Biochemist: The target is a Rieske domain-containing protein from Halobacteria, possibly just one domain of it: MSTENRSNTGEAKHILCDDHDLWADEIRFFDVGGDKIMVWRDKEADLHAYTAMCPHQNRDLEETGERESFCGVHDDDKVMTCAAHSWEFDLETGEGLNPSGPELEEYEIGIEDEQIYVVMEDDGE

The starting binder is a nanobody: EVQLVESGGGLVQTGDSLRLSCAASGSISRYQNMAWFRQAPGKQRELVARVNYEGRTDYADFAKVRFTISRDTAKQTVYLQMSSLRPEDTAVYYCAVLGGYPDYWGQGTQVTVSS

How does it sit on the target?

Structural biologist: The prediction gives it no reliable position. Every structure and binding effect we discuss is computed, not measured in a laboratory. Residues are numbered sequentially along each chain, without an antibody numbering scheme.

Biochemist: Each step mutates the current lead, initially the starting design. By your best estimate, do tyrosine 31 to leucine and asparagine 52 to histidine strengthen, weaken or preserve binding?

Structural biologist: They weaken it, by this estimate. CDR1, the first binding loop, loses an aromatic ring and CDR2 gains one, but neither design docks convincingly, so contacts cannot explain why.

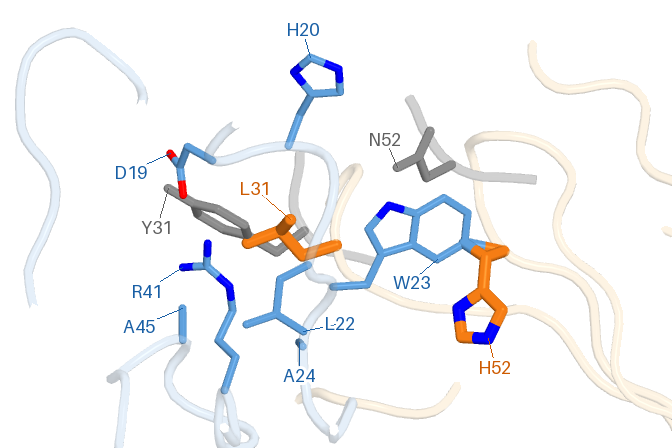
Tyrosine 31 to leucine and asparagine 52 to histidine near target Asp19, His20 and Trp23, with old side chains gray, new ones orange and target residues blue. The close-ups each come from a single predicted structure, whose polar contacts are dashed; only those that persist from model to model count as bonds in the text.

Biochemist: Do arginine 30 to lysine and asparagine 33 to aspartate improve binding?

Structural biologist: No, a predicted regression. CDR1 keeps its positive charge and gains a negative one, and the binder's placement stays uncertain.

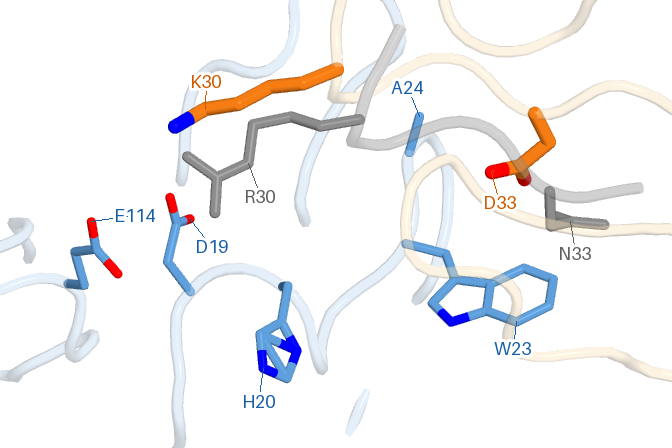
Arginine 30 to lysine and asparagine 33 to aspartate, with target Asp19, His20 and Trp23.

Biochemist: What happens with tyrosine 31 to isoleucine and arginine 50 to aspartate?

Structural biologist: Predicted binding goes down. The pair removes a CDR1 ring and reverses a CDR2 charge, with no dependable interface to interpret.

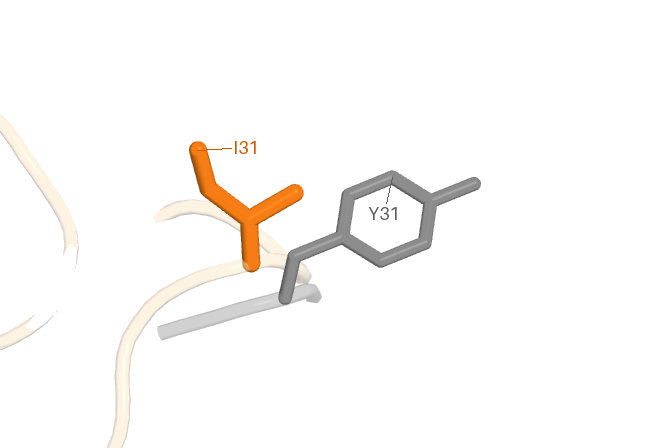
Tyrosine 31 to isoleucine, with no target residue close enough to draw.

Biochemist: Which binds more tightly, the current lead or a variant with tyrosine 31 to asparagine and glycine 99 to aspartate?

Structural biologist: The lead, as predicted. Tyr31 gives way to a small polar residue and CDR3 trades a flexible glycine for an acid, again without a settled position.

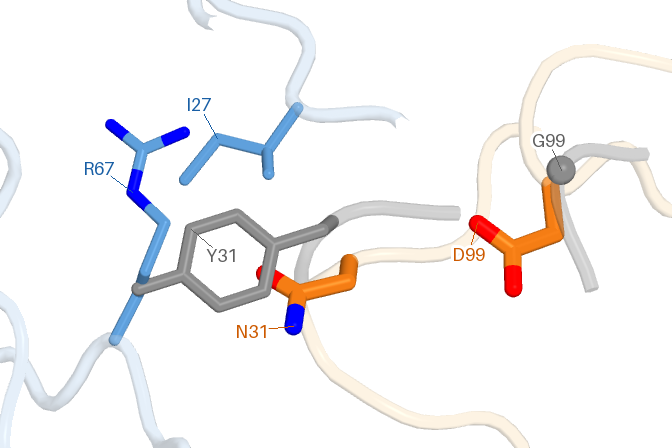
Tyrosine 31 to asparagine and glycine 99 to aspartate, with target Ile27 and Arg67.

Biochemist: With valine 51 to tryptophan and arginine 56 to tryptophan, would the complex be more or less stable?

Structural biologist: Less stable, computationally. Large rings can bury plenty of surface, but adding them to CDR2 produces no trustworthy fit.

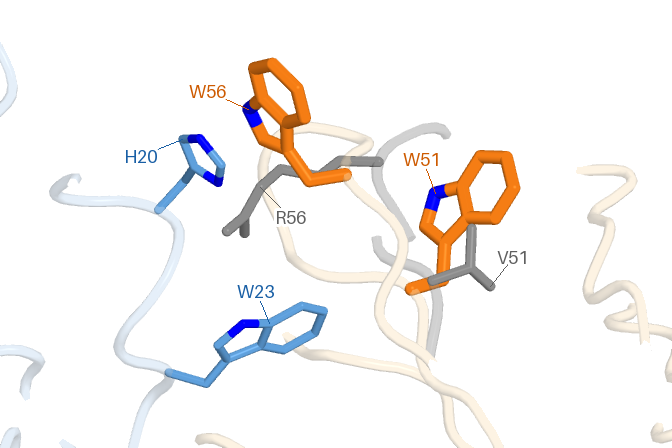
Valine 51 to tryptophan and arginine 56 to tryptophan, with target His20 and Trp23.

Biochemist: What is your estimate for asparagine 33 to tryptophan with arginine 56 to glutamate?

Structural biologist: Weaker predicted binding. CDR1 gains bulk and CDR2 turns more negative, which might suit this acidic target poorly, though no reliable contacts support that guess.

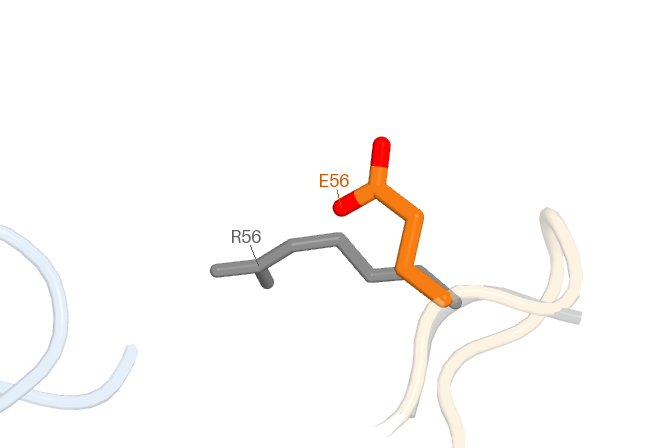
Arginine 56 to glutamate, with no target residue near enough to show.

Biochemist: Are asparagine 52 to aspartate and glycine 100 to threonine an improvement?

Structural biologist: No, the prediction worsens. CDR2 gains an acid and CDR3 a branched side chain, and the docking remains unresolved.

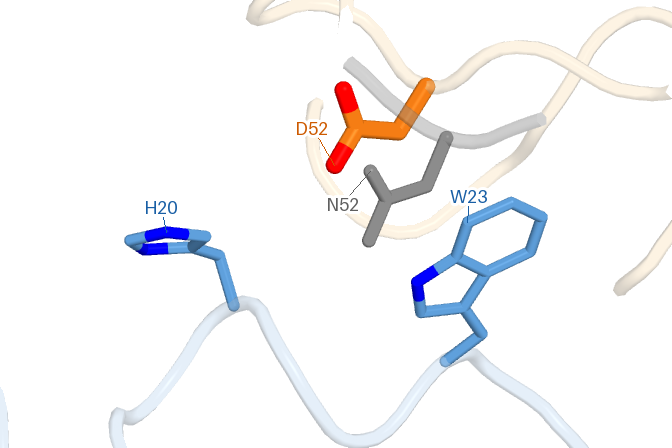
Asparagine 52 to aspartate, with target His20 and Trp23.

Biochemist: What happens to binding with aspartate 58 to valine and tyrosine 101 to isoleucine?

Structural biologist: It is expected to fall. CDR2 and CDR3 each lose a hydrogen-bonding side chain, but with the binder unplaced I cannot name a cause.

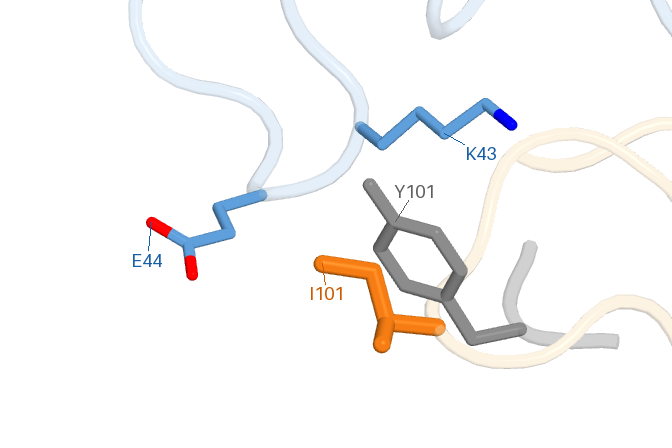
Tyrosine 101 to isoleucine, with target Lys43 and Glu44.

Biochemist: Take asparagine 52 to glycine, glutamate 54 to aspartate, aspartate 58 to glutamate and glycine 100 to serine. Which binds more tightly, variant or lead?

Structural biologist: The variant, by a wide predicted margin, and it becomes the current lead with all these mutations. It now has a confident position. In CDR2, Glu58 rests against target Trp23, although near the like charge of target Glu26. Gly52 grazes the same tryptophan, Asp54 brushes target His20, and Ser100 in CDR3 just reaches target Lys43.

These light contacts hardly explain such a gain. Removing the side chain at 52 may let CDR2 settle against Trp23, but no mutation is isolated.

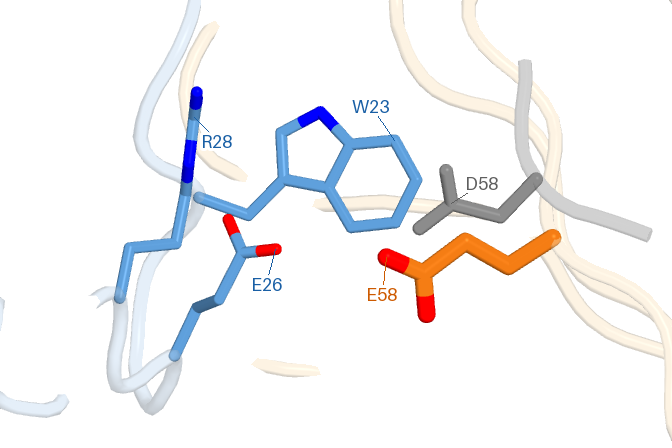
Aspartate 58 to glutamate, with target Trp23, Glu26 and Arg28.

Biochemist: Would arginine 30 to valine and aspartate 54 to glutamate make the complex more or less stable?

Structural biologist: More stable in the prediction, and both are carried forward. Arg30 had a salt bridge to target Asp19 and a hydrogen bond to target His20; valine keeps only the contact against His20. Meanwhile Glu54, the starting residue restored, reaches one carbon farther than aspartate and both leans on His20 and hydrogen-bonds to it. That may outweigh the lost salt bridge, or valine may itself fit better.

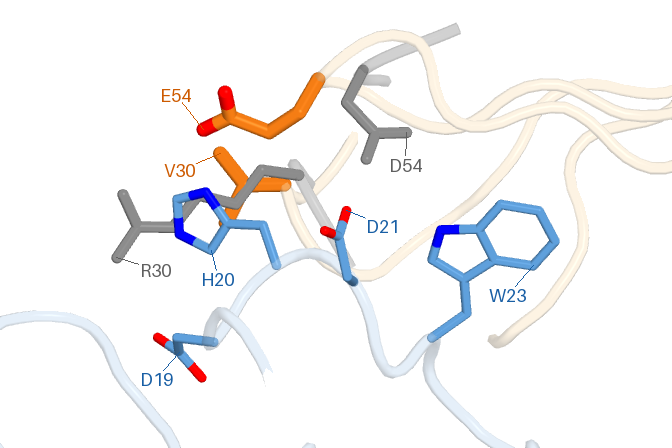
Arginine 30 to valine and aspartate 54 to glutamate, with target Asp19, His20 and Asp21.

Biochemist: Do valine 30 to histidine and arginine 56 to glutamine strengthen, weaken or preserve binding?

Structural biologist: They weaken it greatly, by this estimate. His30 still lies against target His20. Arg56, however, formed a salt bridge with target Glu26, hydrogen-bonded to the backbone of target Asp21 and lay against Trp23. Glutamine keeps the tryptophan contact and hydrogen-bonds to Asp21 and the His20 backbone, but cannot form the salt bridge. The binder's Glu58 also loses touch with Trp23. Those losses plausibly matter, though His30 may contribute.

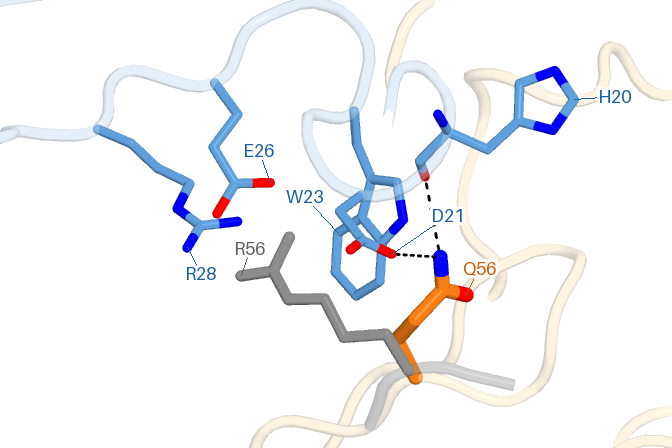
Arginine 56 to glutamine, with target Asp21, Trp23 and Glu26.

Biochemist: Do valine 30 to asparagine and arginine 56 to lysine improve on the lead?

Structural biologist: No, a computed regression, though a milder one. Asn30 maintains the contact with target His20. Lys56 keeps those with target Trp23 and the Asp21 backbone, yet misses Glu26 while remaining near the positive target Arg28. I infer that charge alone is insufficient, and that arginine's longer, forked tip is what reaches Glu26. Position 30 could share the blame.

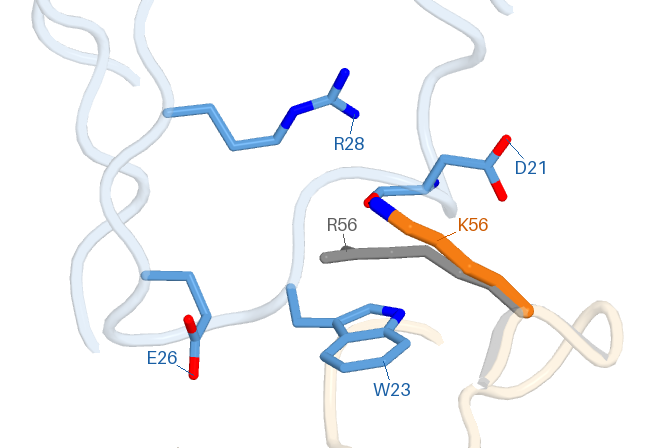
Arginine 56 to lysine, with target Trp23, Glu26 and Arg28.

Biochemist: What happens with valine 30 to arginine, tyrosine 31 to phenylalanine, glycine 52 to asparagine and serine 100 to glycine?

Structural biologist: Predicted binding drops sharply, and the binder loses its defined position. In the lead, Tyr31 nestles against target Asp19, His20, Arg41 and Ala45, hydrogen-bonds to Asp19, and makes a backbone-to-backbone hydrogen bond with Ala24. Phenylalanine keeps the ring but lacks the hydroxyl. The other mutations restore starting residues: Asn52 may crowd target Trp23, and Gly100 replaces a serine whose backbone bonded to target Lys43. Arg30 was compatible with docking earlier, so I suspect it least.

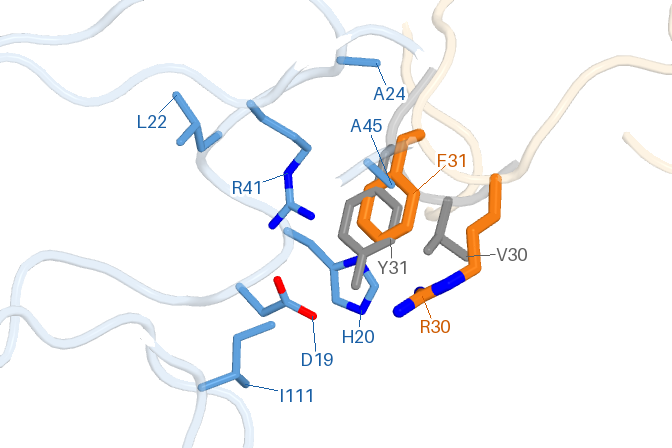
Tyrosine 31 to phenylalanine and valine 30 to arginine, with target Asp19, His20, Arg41 and Ala45.

Biochemist: Compare the lead with a variant carrying asparagine 33 to isoleucine, glycine 52 to isoleucine, glutamate 54 to glutamine and arginine 56 to valine. Which binds more tightly?

Structural biologist: The lead, by far, in the prediction; the variant has no reliable placement. Asn33, Gly52 and Arg56 all bordered target Trp23, and branched hydrophobic side chains may fit poorly there. Valine also cannot bridge to target Glu26, while Gln54 removes the charge from a partner of target His20. Their effects cannot be separated.

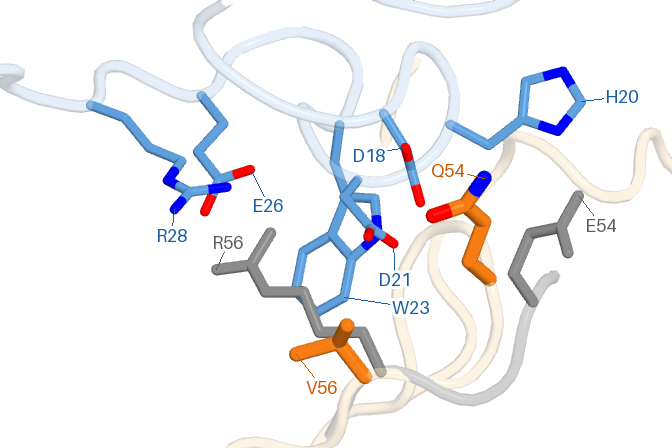
Arginine 56 to valine and glutamate 54 to glutamine, with target His20, Trp23 and Glu26.

Biochemist: How stable is the complex with tyrosine 31 to valine, valine 51 to isoleucine, arginine 56 to asparagine and glycine 99 to aspartate?

Structural biologist: Much less stable, as modelled, with no convincing docking. Val51 only skimmed target Trp23, and Gly99 target Ala24 and Lys43. Tyr31 and Arg56 were far more engaged, so shortening both is the likelier cause, although an acid at 99 could also hurt.

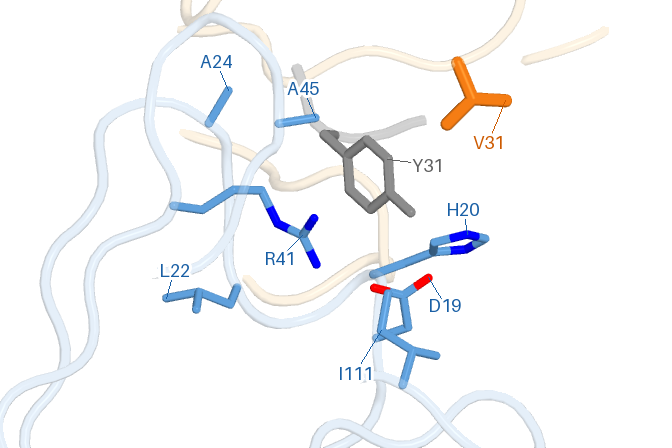
Tyrosine 31 to valine, with target Asp19, His20, Arg41 and Ala45.

Biochemist: What is your estimate for glutamate 58 to threonine with serine 100 to glutamine?

Structural biologist: They strengthen predicted binding, and both enter the current lead. Thr58 keeps the contact with target Trp23 without putting a negative charge beside target Glu26. Ser100 bonded to target Lys43 through its own backbone; the longer Gln100 hydrogen-bonds to the backbone of Lys43 and also lies against target Ala24. Less repulsion and extra contact could each help.

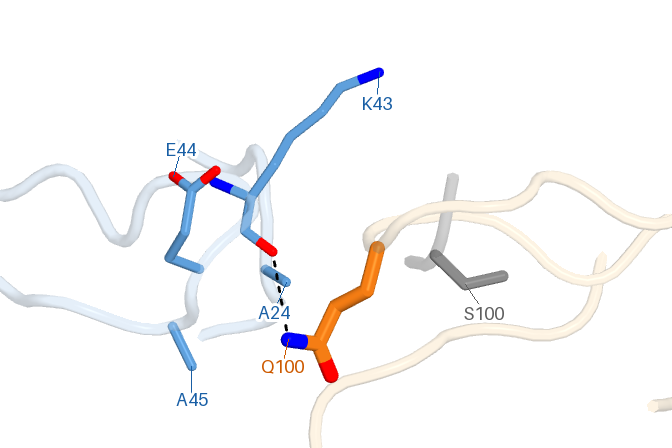
Serine 100 to glutamine, with target Ala24 and Lys43.

Biochemist: Do asparagine 33 to arginine, glutamate 54 to alanine, arginine 56 to leucine and tyrosine 101 to histidine represent an improvement?

Structural biologist: No, a large predicted regression, and the placement becomes uncertain. Tyr101 lay against target Lys43 and Asp76 and hydrogen-bonded to Asp75 and Asp76; the shorter histidine may not reach. Ala54 and Leu56 cannot reproduce the side-chain bonds to target His20 and Glu26, and Arg33 adds bulk where asparagine met target Trp23. Any of these could be responsible.

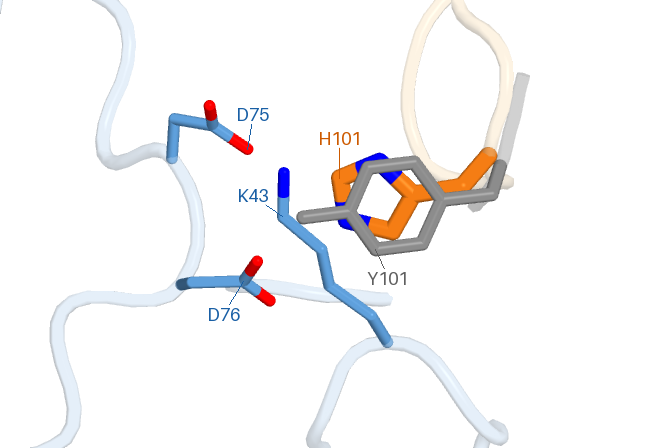
Tyrosine 101 to histidine, with target Lys43, Asp75 and Asp76.

Biochemist: What happens with asparagine 33 to aspartate and tyrosine 101 to glycine?

Structural biologist: Binding is expected to fall steeply, with no settled position. Glycine removes the whole side chain that met target Lys43, Asp75 and Asp76. Aspartate preserves the shape of Asn33, which touched target Trp23, but brings a negative charge toward an acidic surface. Both are plausible costs.

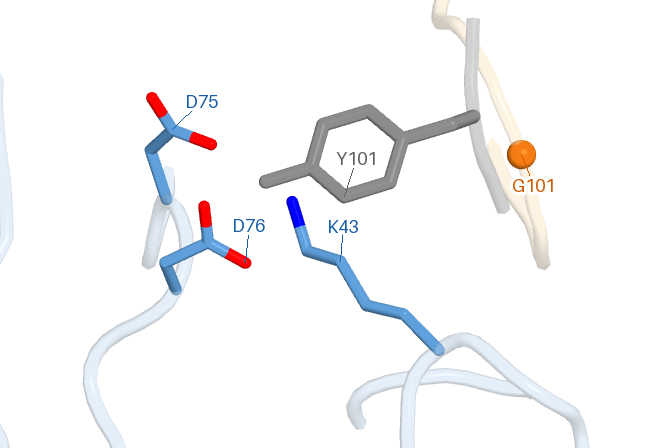
Tyrosine 101 to glycine, with target Lys43, Asp75 and Asp76.

Biochemist: Take leucine 98 to phenylalanine, glycine 99 to serine, glutamine 100 to phenylalanine and tyrosine 101 to methionine. Which binds more tightly, variant or lead?

Structural biologist: The lead is predicted to, by a long way, and this rewritten CDR3 leaves the binder unplaced. Leu98 only brushed target Val73, and Gly99 target Ala24, Asp25 and Lys43. Phe100 and Met101 lack the amide and hydroxyl suited to bonding with the target's Lys43 backbone, Asp75 and Asp76. Hydrophobic bulk seems a poor substitute here, though no single mutation is isolated.

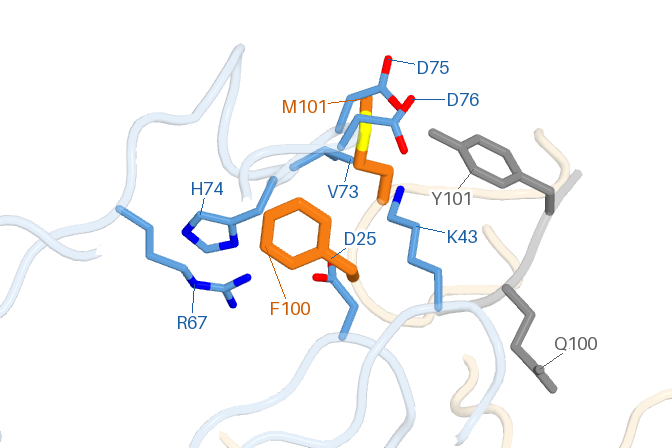
Glutamine 100 to phenylalanine and tyrosine 101 to methionine, with target Lys43, Asp75 and Asp76.

Biochemist: Which design comes out best overall?

Structural biologist: The current lead, whose predicted binding is far better than the start's: EVQLVESGGGLVQTGDSLRLSCAASGSISVYQNMAWFRQAPGKQRELVARVGYEGRTTYADFAKVRFTISRDTAKQTVYLQMSSLRPEDTAVYYCAVLGQYPDYWGQGTQVTVSS

Its net mutations are arginine 30 to valine, asparagine 52 to glycine, aspartate 58 to threonine and glycine 100 to glutamine, and its interface is confidently predicted.

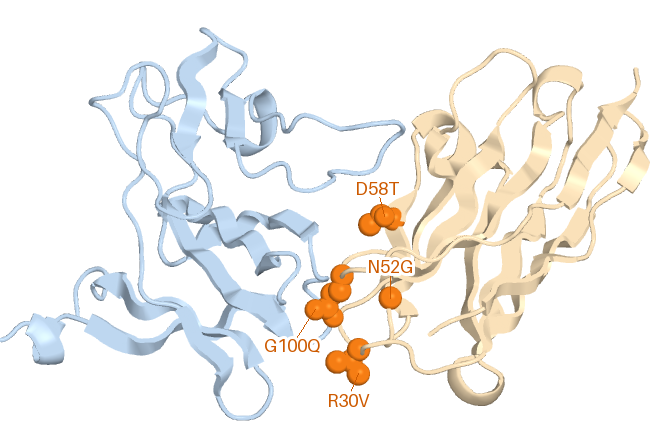
The whole final complex, target pale blue and binder pale orange, with side chains that differ from the start as orange spheres.

Biochemist: So what does this target want from a binder?

Structural biologist: The predictions favor a close fit around the target loop carrying His20 and Trp23. The binder's Val30 and Glu54 meet His20, with glutamate long enough to hydrogen-bond despite nearby target Asp18 and Asp21. Asn33, Arg50, Arg56 and Thr58 surround Trp23, with glycine at 52 apparently leaving room. Position 56 appears to need arginine to reach Glu26 on a target strand, and 58 a neutral side chain beside that acid.

They also favor tyrosines at binder positions 31 and 101, each offering a ring for contact and a hydroxyl for target aspartates: Asp19 for the former, Asp75 and Asp76 for the latter. Glutamine suits 100, spanning target Ala24 and the Lys43 backbone. At the edge, the binder's Arg50 bonds to the backbone of target Gly72, and framework Arg45 touches target Cys71.

The predictions argue against replacing either tyrosine or Arg56, crowding Trp23, or trading polar CDR3 contacts for hydrophobic bulk. Since every step combined mutations, each single-position preference remains an inference.